Researcher: This site on the UPF0235 protein EXQ93_01820 mixes small and hydrophobic side chains on its strands with acids and bases nearby. How does a nanobody cover the nonpolar parts while satisfying the charges?

The target sequence is: MPSGPCTATKDGVLIGFHLQPRASKPGPGPIATDSSGHGVLKARVPAPPTDGRANAALCEMIAKQLGVPKTQVRIERGETSRHKTVLVEGDLLGRCEAWLRDLAG

The starting nanobody is: QVQLQESGGGLVQAGGSLRLSCAASGSTSSIYEMGWYRQAPGKQRELVAVIDRRGTNYADSVKGRFTISRDNAKNTVYLQMDSLRPEDTAVYYCNALDIGIFPEHYWGQGTQVTVSS

This is the structural model for those sequences.
């Protein structure tokens, strides 16, 4: 089915992230491919991946990028891992895919 | 890897009932959502019902007639299909969305449901 980082679900869109912690230039991108061919979105964050500040920064970045309140964005898996899956509530797959196209191009 | 084994399909008269089962095996600890899709001849595969830890969702065409449920201890999802109609005739596919490292869908082989008038 999908090989990109965004997947629609019952409640919203799941986005797969690979965090690059302690980054001096926070922000999204690039899109990469893991060894299995799955697309992943890298994210540079200023805090370690085990730190709640990293999770908060990631969720804030996603909320800002997708134009939704932070309360609609949460970590669904990987609370203390570099590999995080984020849920964004709402019918936002199209918006997410447009964002990914902008990051790729 | 997740393997899905469906059962319970068959032939039934309109107005009748069937119960589909789908057992998940393999690396099942990160399954996020399970559900049922169906594909009638010449049509695209369509969502029927999904379930996750927060609740369920149904296609409009089956609301009130179909019920999805899950037995977490057995990693098994069920679809109770009541008040069946000829238009429910399709191959029904179990699906699991795994979110281990990255979201990935796994599919069963499908089970035929045929509703005769």
């Amino acid at each position: 089915m999908p090989s990109g980082p965004c997947t629609a679900t019952k409640d919203g869109v799941l986005i797969g992230f690979h965090l690059q912690p302690r980054a001096s230039k926070p922000g999204p991108g690039p899109i990469a491919t893991d060894s299995s061919g799955h697309g992943v979105l890298k994210a540079r964050v200023p805090a370690p991946p085990t730190d709640g500040r990293a999770n908060a920064a990631l969720c804030e970045m996603i909320a800002k990028q997708l134009g939704v309140p932070k309360t609609q964005v949460r970590i669904e898996r990987g609370e203390t891992s570099r590999h995080k899956t984020v849920l964004v509530e709402g019918d936002l797959l199209g918006r997410c895919e447009a964002w990914l196209r902008d990051l790729a191009g | 890897q997740v393997q899905l084994q469906e059962s319970g399909g068959g032939l039934v008269q309109a107005g009748g009932s069937l119960r589909l089962s789908c057992a998940a095996s393999g690396s099942t600890s990160s399954i996020y959502e399970m559900g049922w899709y169906r594909q009638a001849p010449g049509k695209q595969r369509e969502l029927v019902a999904v379930i996750d830890r927060r609740g369920t969702n149904y296609a409009d065409s089956v609301k009130g007639r179909f019920t999805i449920s899950r037995d977490n201890a057995k990693n098994t999802v069920y679809l109770q299909m009541d008040s069946l109609r000829p238009e429910d005739t399709a191959v029904y596919y179990c699906n699991a969305l795994d979110i281990g490292i990255f979201p990935e869908h796994y599919w069963g082989q499908g089970t035929q449901v045929t509703v005769s008038s």

Modeller: Each candidate approaches that problem by mutating the best design so far. All structures and binding outcomes here come from computation, not experiment. Numbering is sequential along each chain rather than by an antibody scheme.

Researcher: What does P103Y do in CDR3?

Modeller: Predicted affinity falls. The binder's Pro103 rests against target Thr7 and Leu14, whereas the tyrosine variant has no reliable placement. A compact ring that restrains the loop may suit this spot better than a large aromatic.

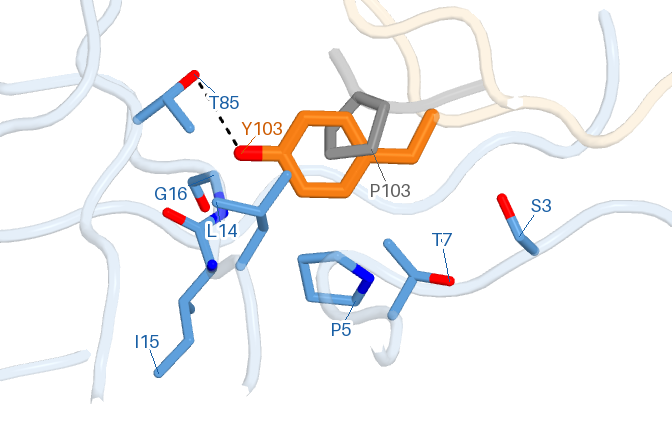
P103Y near target Thr7 and Leu14, with the old side chain gray, the new one orange and target residues blue, as in all close-ups. Here and below, any dashes link polar atoms that lie close in one sampled model; the description keeps to bonds found in a majority of the models.

Researcher: And F102Y next door?

Modeller: Predicted affinity is about the same. The binder's Phe102 lies against target Asp34, His38 and Val40. Tyrosine gives up His38, reaches Gly16, Phe17 and His83, and hydrogen-bonds to His83. Burying a hydroxyl costs it contact with water, which may cancel the gain. The mutation is not kept.

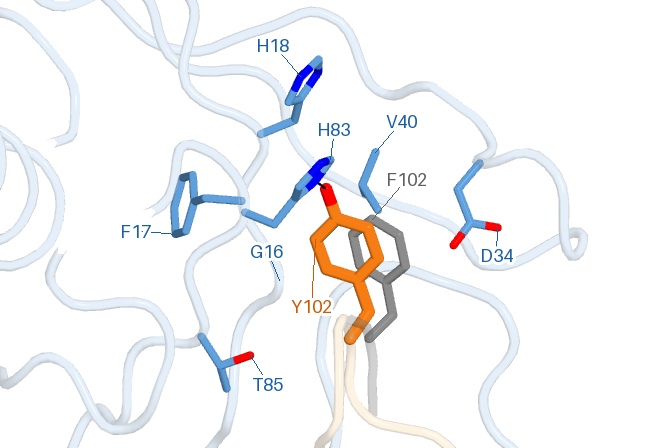
F102Y among target Gly16, Phe17, Asp34, Val40 and His83.

Researcher: What about Y32H in CDR1?

Modeller: It is predicted to bind much more weakly. The binder's Tyr32 covers target Thr9, Leu14 and Glu76 and hydrogen-bonds to that glutamate. With histidine, the model finds no convincing pose. The shorter, more polar ring probably cannot provide the same cover and reach.

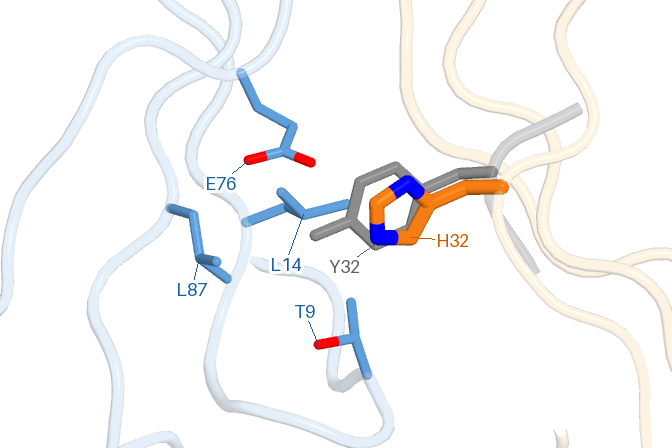
Y32H beside target Thr9, Leu14 and Glu76.

Researcher: How does E33H+D52W+R53Y fare, across CDR1 and CDR2?

Modeller: Predicted affinity falls sharply, and the pose becomes uncertain. In the starting binder, Glu33 hydrogen-bonds to the backbone of target Lys10, Asp52 forms a salt bridge with that lysine, and Arg53 forms one with target Glu76. Replacing these charges with rings plausibly spoils the pairing, though no single mutation can be blamed.

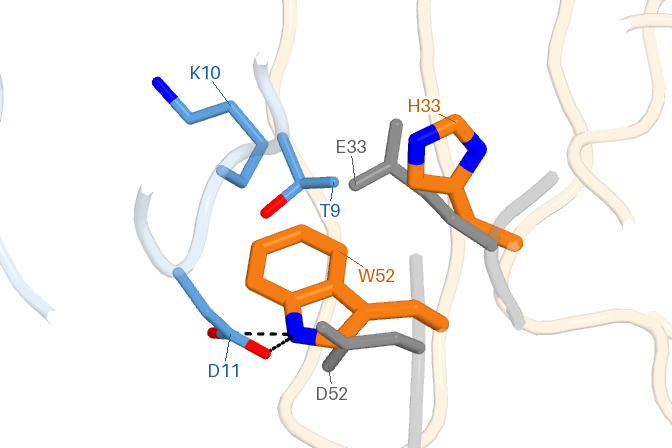
D52W and E33H near target Thr9, Lys10 and Asp11.

Researcher: And V50S+E104L, in CDR2 and CDR3?

Modeller: It is far less likely to bind, by the model. The binder's Val50 touches target Lys10, and its Glu104 hydrogen-bonds to target His38. Serine offers less nonpolar surface, and a leucine side chain cannot hydrogen-bond. With no dependable pose, either explanation remains possible.

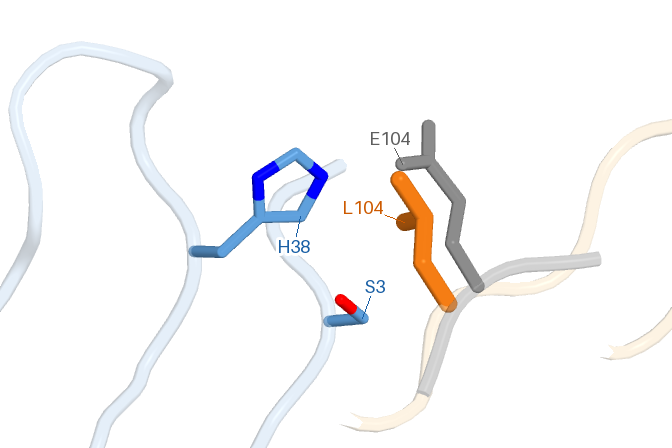
E104L near target Ser3 and His38.

Researcher: What happens with G55R in CDR2?

Modeller: Predicted affinity falls steeply, leaving no trustworthy pose. The binder's Gly55 only grazes target Lys10. Arginine may bring unwelcome bulk and positive charge beside that lysine, or the loop may need a backbone shape that glycine adopts easily.

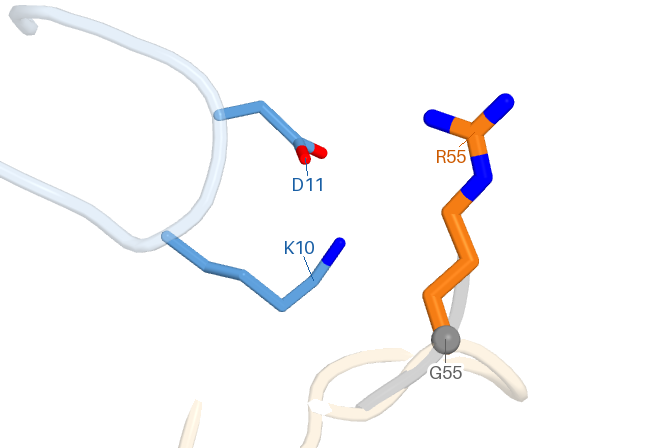
G55R laid onto the earlier design's pose, near target Lys10 and Asp11.

Researcher: What about D52R+R54V in the same loop?

Modeller: It is predicted to bind far more weakly, and the model cannot place it securely. The binder's Asp52 pairs with target Lys10, although it sits near Asp11. Its Arg54 pairs with target Glu76, although it sits near Arg74. The mutations remove those like-charge neighbours but also the salt bridges, and arginine at 52 could repel Lys10.

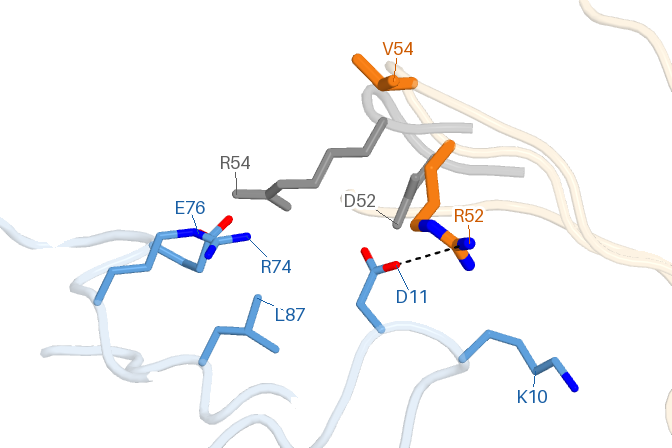
D52R+R54V with target Lys10, Asp11, Arg74 and Glu76.

Researcher: How does L97I+F102Y+E104S do in CDR3?

Modeller: Predicted affinity rises, making this the best design so far. The binder's Ile97 keeps leucine's contact with target Thr7 and adds Thr9. Tyr102 again hydrogen-bonds to target His83. Ser104 preserves the hydrogen bond to target His38 and also nestles against it, without carrying a charge. Since F102Y alone is neutral, the gain presumably needs one or both of the other mutations.

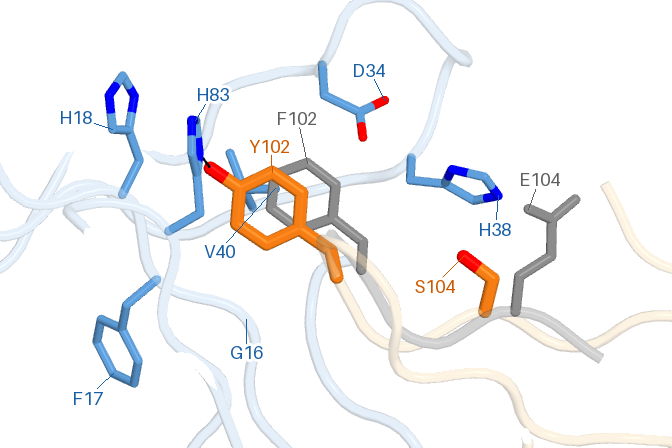
F102Y and E104S with target Asp34, His38, Val40 and His83.

Researcher: From there, what does N57E+Y102W+P103F do, in CDR2 and CDR3?

Modeller: Predicted affinity falls a long way, and no clear pose emerges. Beforehand, the binder's Asn57 touches target Lys10, Tyr102 bonds to His83, and Pro103 lies on Leu14, Ile15, Gly16 and Thr85. Enlarging adjacent rings may crowd the strands, in keeping with P103Y, but the glutamate's effect cannot be separated out.

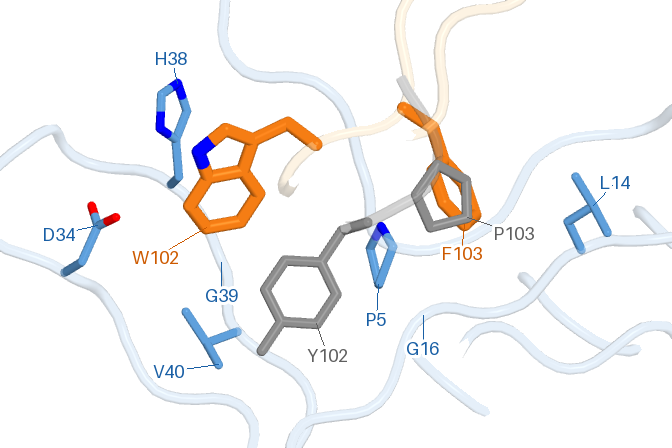
P103F and Y102W near target Leu14, Gly16, His38 and Val40.

Researcher: And R54S in CDR2?

Modeller: Predicted affinity is essentially unchanged. In this design, the binder's Arg54 sits near the like charge of target Arg74 and no longer pairs with Glu76. Serine instead hydrogen-bonds to target Lys10 and Asp11. That looks favorable, so the contacts do not explain the tie. Arginine stays.

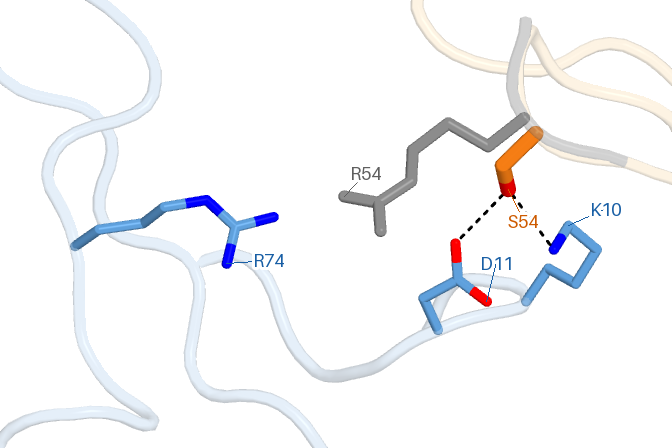
R54S with target Lys10, Asp11 and Arg74.

Researcher: What about G55R+I97L, in CDR2 and CDR3?

Modeller: By the model, it is much less likely to bind, and its pose is unresolved. The binder loses Gly55 beside target Lys10 and Ile97 against Thr7 and Thr9. The starting design accommodates leucine at 97, while G55R is damaging alone, so arginine is the likelier cause.

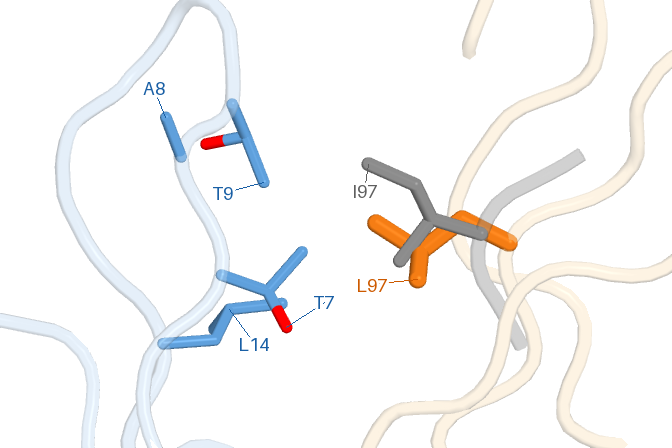
I97L near target Thr7, Thr9 and Leu14.

Researcher: And I97A+P103I in CDR3?

Modeller: Predicted affinity falls heavily, with no settled placement. Alanine probably cannot span target Thr7 and Thr9 as the binder's Ile97 does. Isoleucine at 103 also removes proline's backbone restraint over target Leu14 and Gly16. Both could contribute.

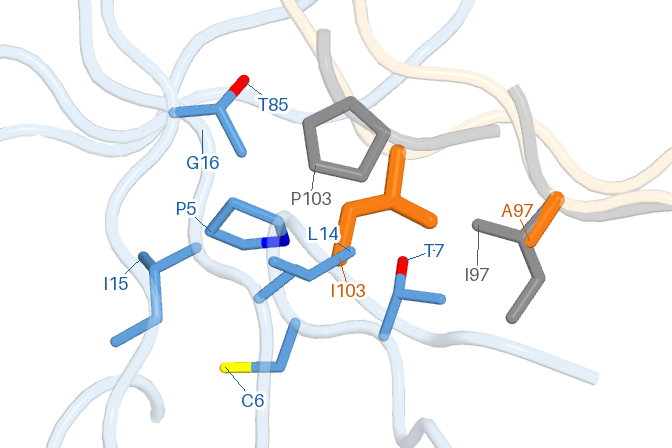
P103I and I97A laid onto the earlier design's pose, near target Thr7, Leu14, Gly16 and Thr85.

Researcher: What does S104G do in that loop?

Modeller: It is predicted to bind more tightly and becomes the best design so far. The binder loses Ser104's hydrogen bond to target His38, and glycine merely brushes Thr7 and His38, but the wider interface shifts. Binder Tyr32 gains a hydrogen bond to target Asp11, while binder Ile99 meets target Leu14 and uses its backbone to bond to Thr85. Binder Glu33 and Val50 lose their contacts around target Thr9 and Lys10. I infer that glycine's small size or flexibility lets CDR3 settle better against the strands.

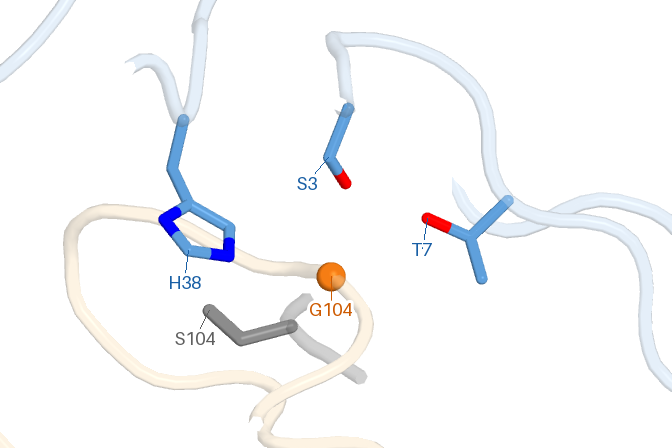
S104G near target Ser3, Thr7 and His38.

Researcher: How about S29V+Y102R+Y106N, in CDR1 and CDR3?

Modeller: This candidate is predicted to bind much more weakly. The binder's Ser29 hydrogen-bonds to target Arg77, and its Tyr106 leans on His38, but neither replacement holds a contact. Binder Tyr102 now spreads across target His18, Thr33, Asp34, His38, Gly39 and Val40, whereas arginine retains only His38. The Tyr32 and Ile99 contacts gained with S104G also disappear as the older Glu33 and Val50 ones return. Lost aromatic cover is a plausible part of the damage.

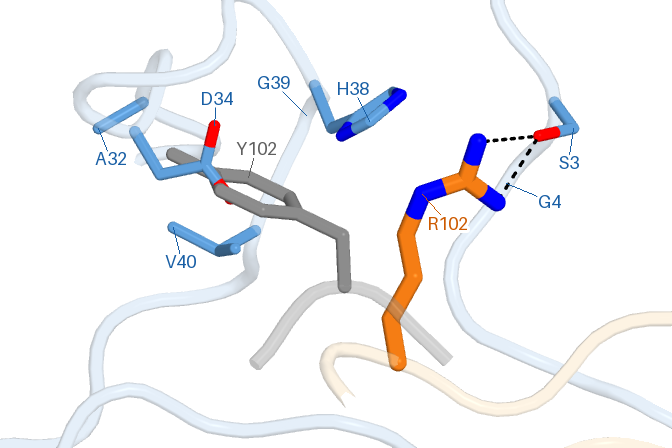
Y102R near target Asp34, His38, Gly39 and Val40.

Researcher: And R54S+P103I, in CDR2 and CDR3?

Modeller: Predicted affinity falls. The binder's Arg54, now paired with target Asp11 but close to Lys10, gives way to a serine that hydrogen-bonds to both. Isoleucine at 103 keeps target Thr85 but trades proline's Gly16 contact for Thr7, Leu14 and Ile15. Again, the binder's Tyr32 and Ile99 gains give way to the older contacts. I suspect that losing proline reseats the loop, although R54S is known to be neutral only in an earlier design.

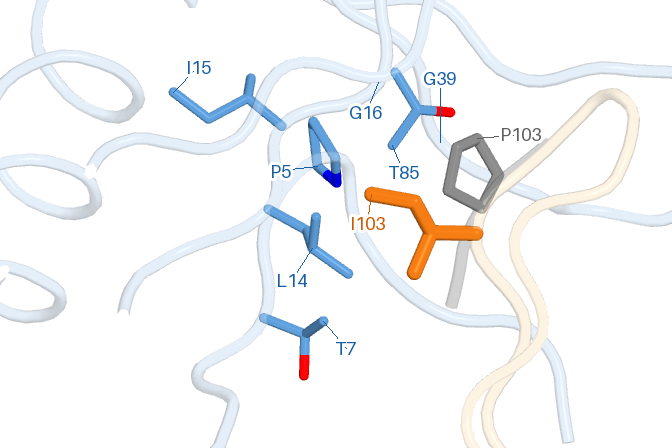
P103I among target Thr7, Leu14, Ile15, Gly16 and Thr85.

Researcher: What about M34V+R54H, in CDR1 and CDR2?

Modeller: It is more likely to bind, by the model, and is carried forward. The binder's His54 rests against target Lys10 and hydrogen-bonds to Asp11. Being mostly neutral, it probably avoids arginine's repulsion from the lysine. Binder Arg53 picks up a salt bridge to Asp11, and binder Asp52 no longer sits close to that acid. Neither methionine nor valine at 34 makes a lasting target contact, but an indirect contribution is possible.

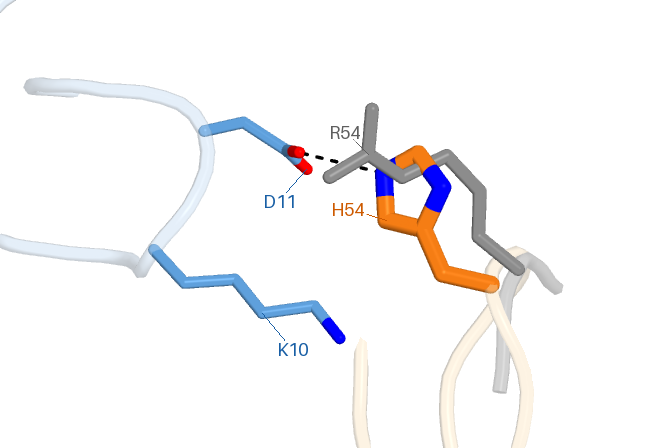
R54H beside target Lys10 and Asp11.

Researcher: Which design comes out best overall?

Modeller: That one, with M34V+R54H+L97I+F102Y+S104G relative to the start, except that position 104 begins as glutamate, so its net change is E104G. It is predicted to bind far more tightly than the starting nanobody, with a confidently modelled interface.

Its sequence is: QVQLQESGGGLVQAGGSLRLSCAASGSTSSIYEVGWYRQAPGKQRELVAVIDRHGTNYADSVKGRFTISRDNAKNTVYLQMDSLRPEDTAVYYCNAIDIGIYPGHYWGQGTQVTVSS

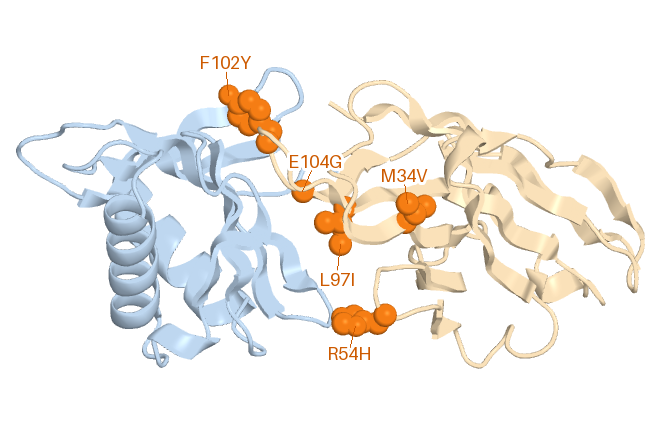
The whole final complex, with the target pale blue, the binder pale orange and side chains that differ from the start as orange spheres.

Researcher: So what does this target want from a binder?

Modeller: The predictions favor a CDR3 that lies close along the strands. That means aliphatic side chains at binder positions 97 and 99 against target Thr7 and Leu14, a phenylalanine or tyrosine ring at 102 over His38 and Val40, proline at 103 and glycine at 104. The loop's backbone hydrogen-bonds to target His18 and Thr85. In CDR1, binder Tyr32 covers target Thr9 and Leu14, while binder Ser29 bonds to target Arg77.

At the charged edge, they favor binder Asp52 for target Lys10, binder Arg53 for target Asp11 and Glu76, and a polar residue such as histidine at 54. They argue against histidine at 32, arginine at 55 and larger side chains at 103. Less certainly, since those mutations come in groups, they also discourage removing the charges at 52 and 53 or putting arginine at 102.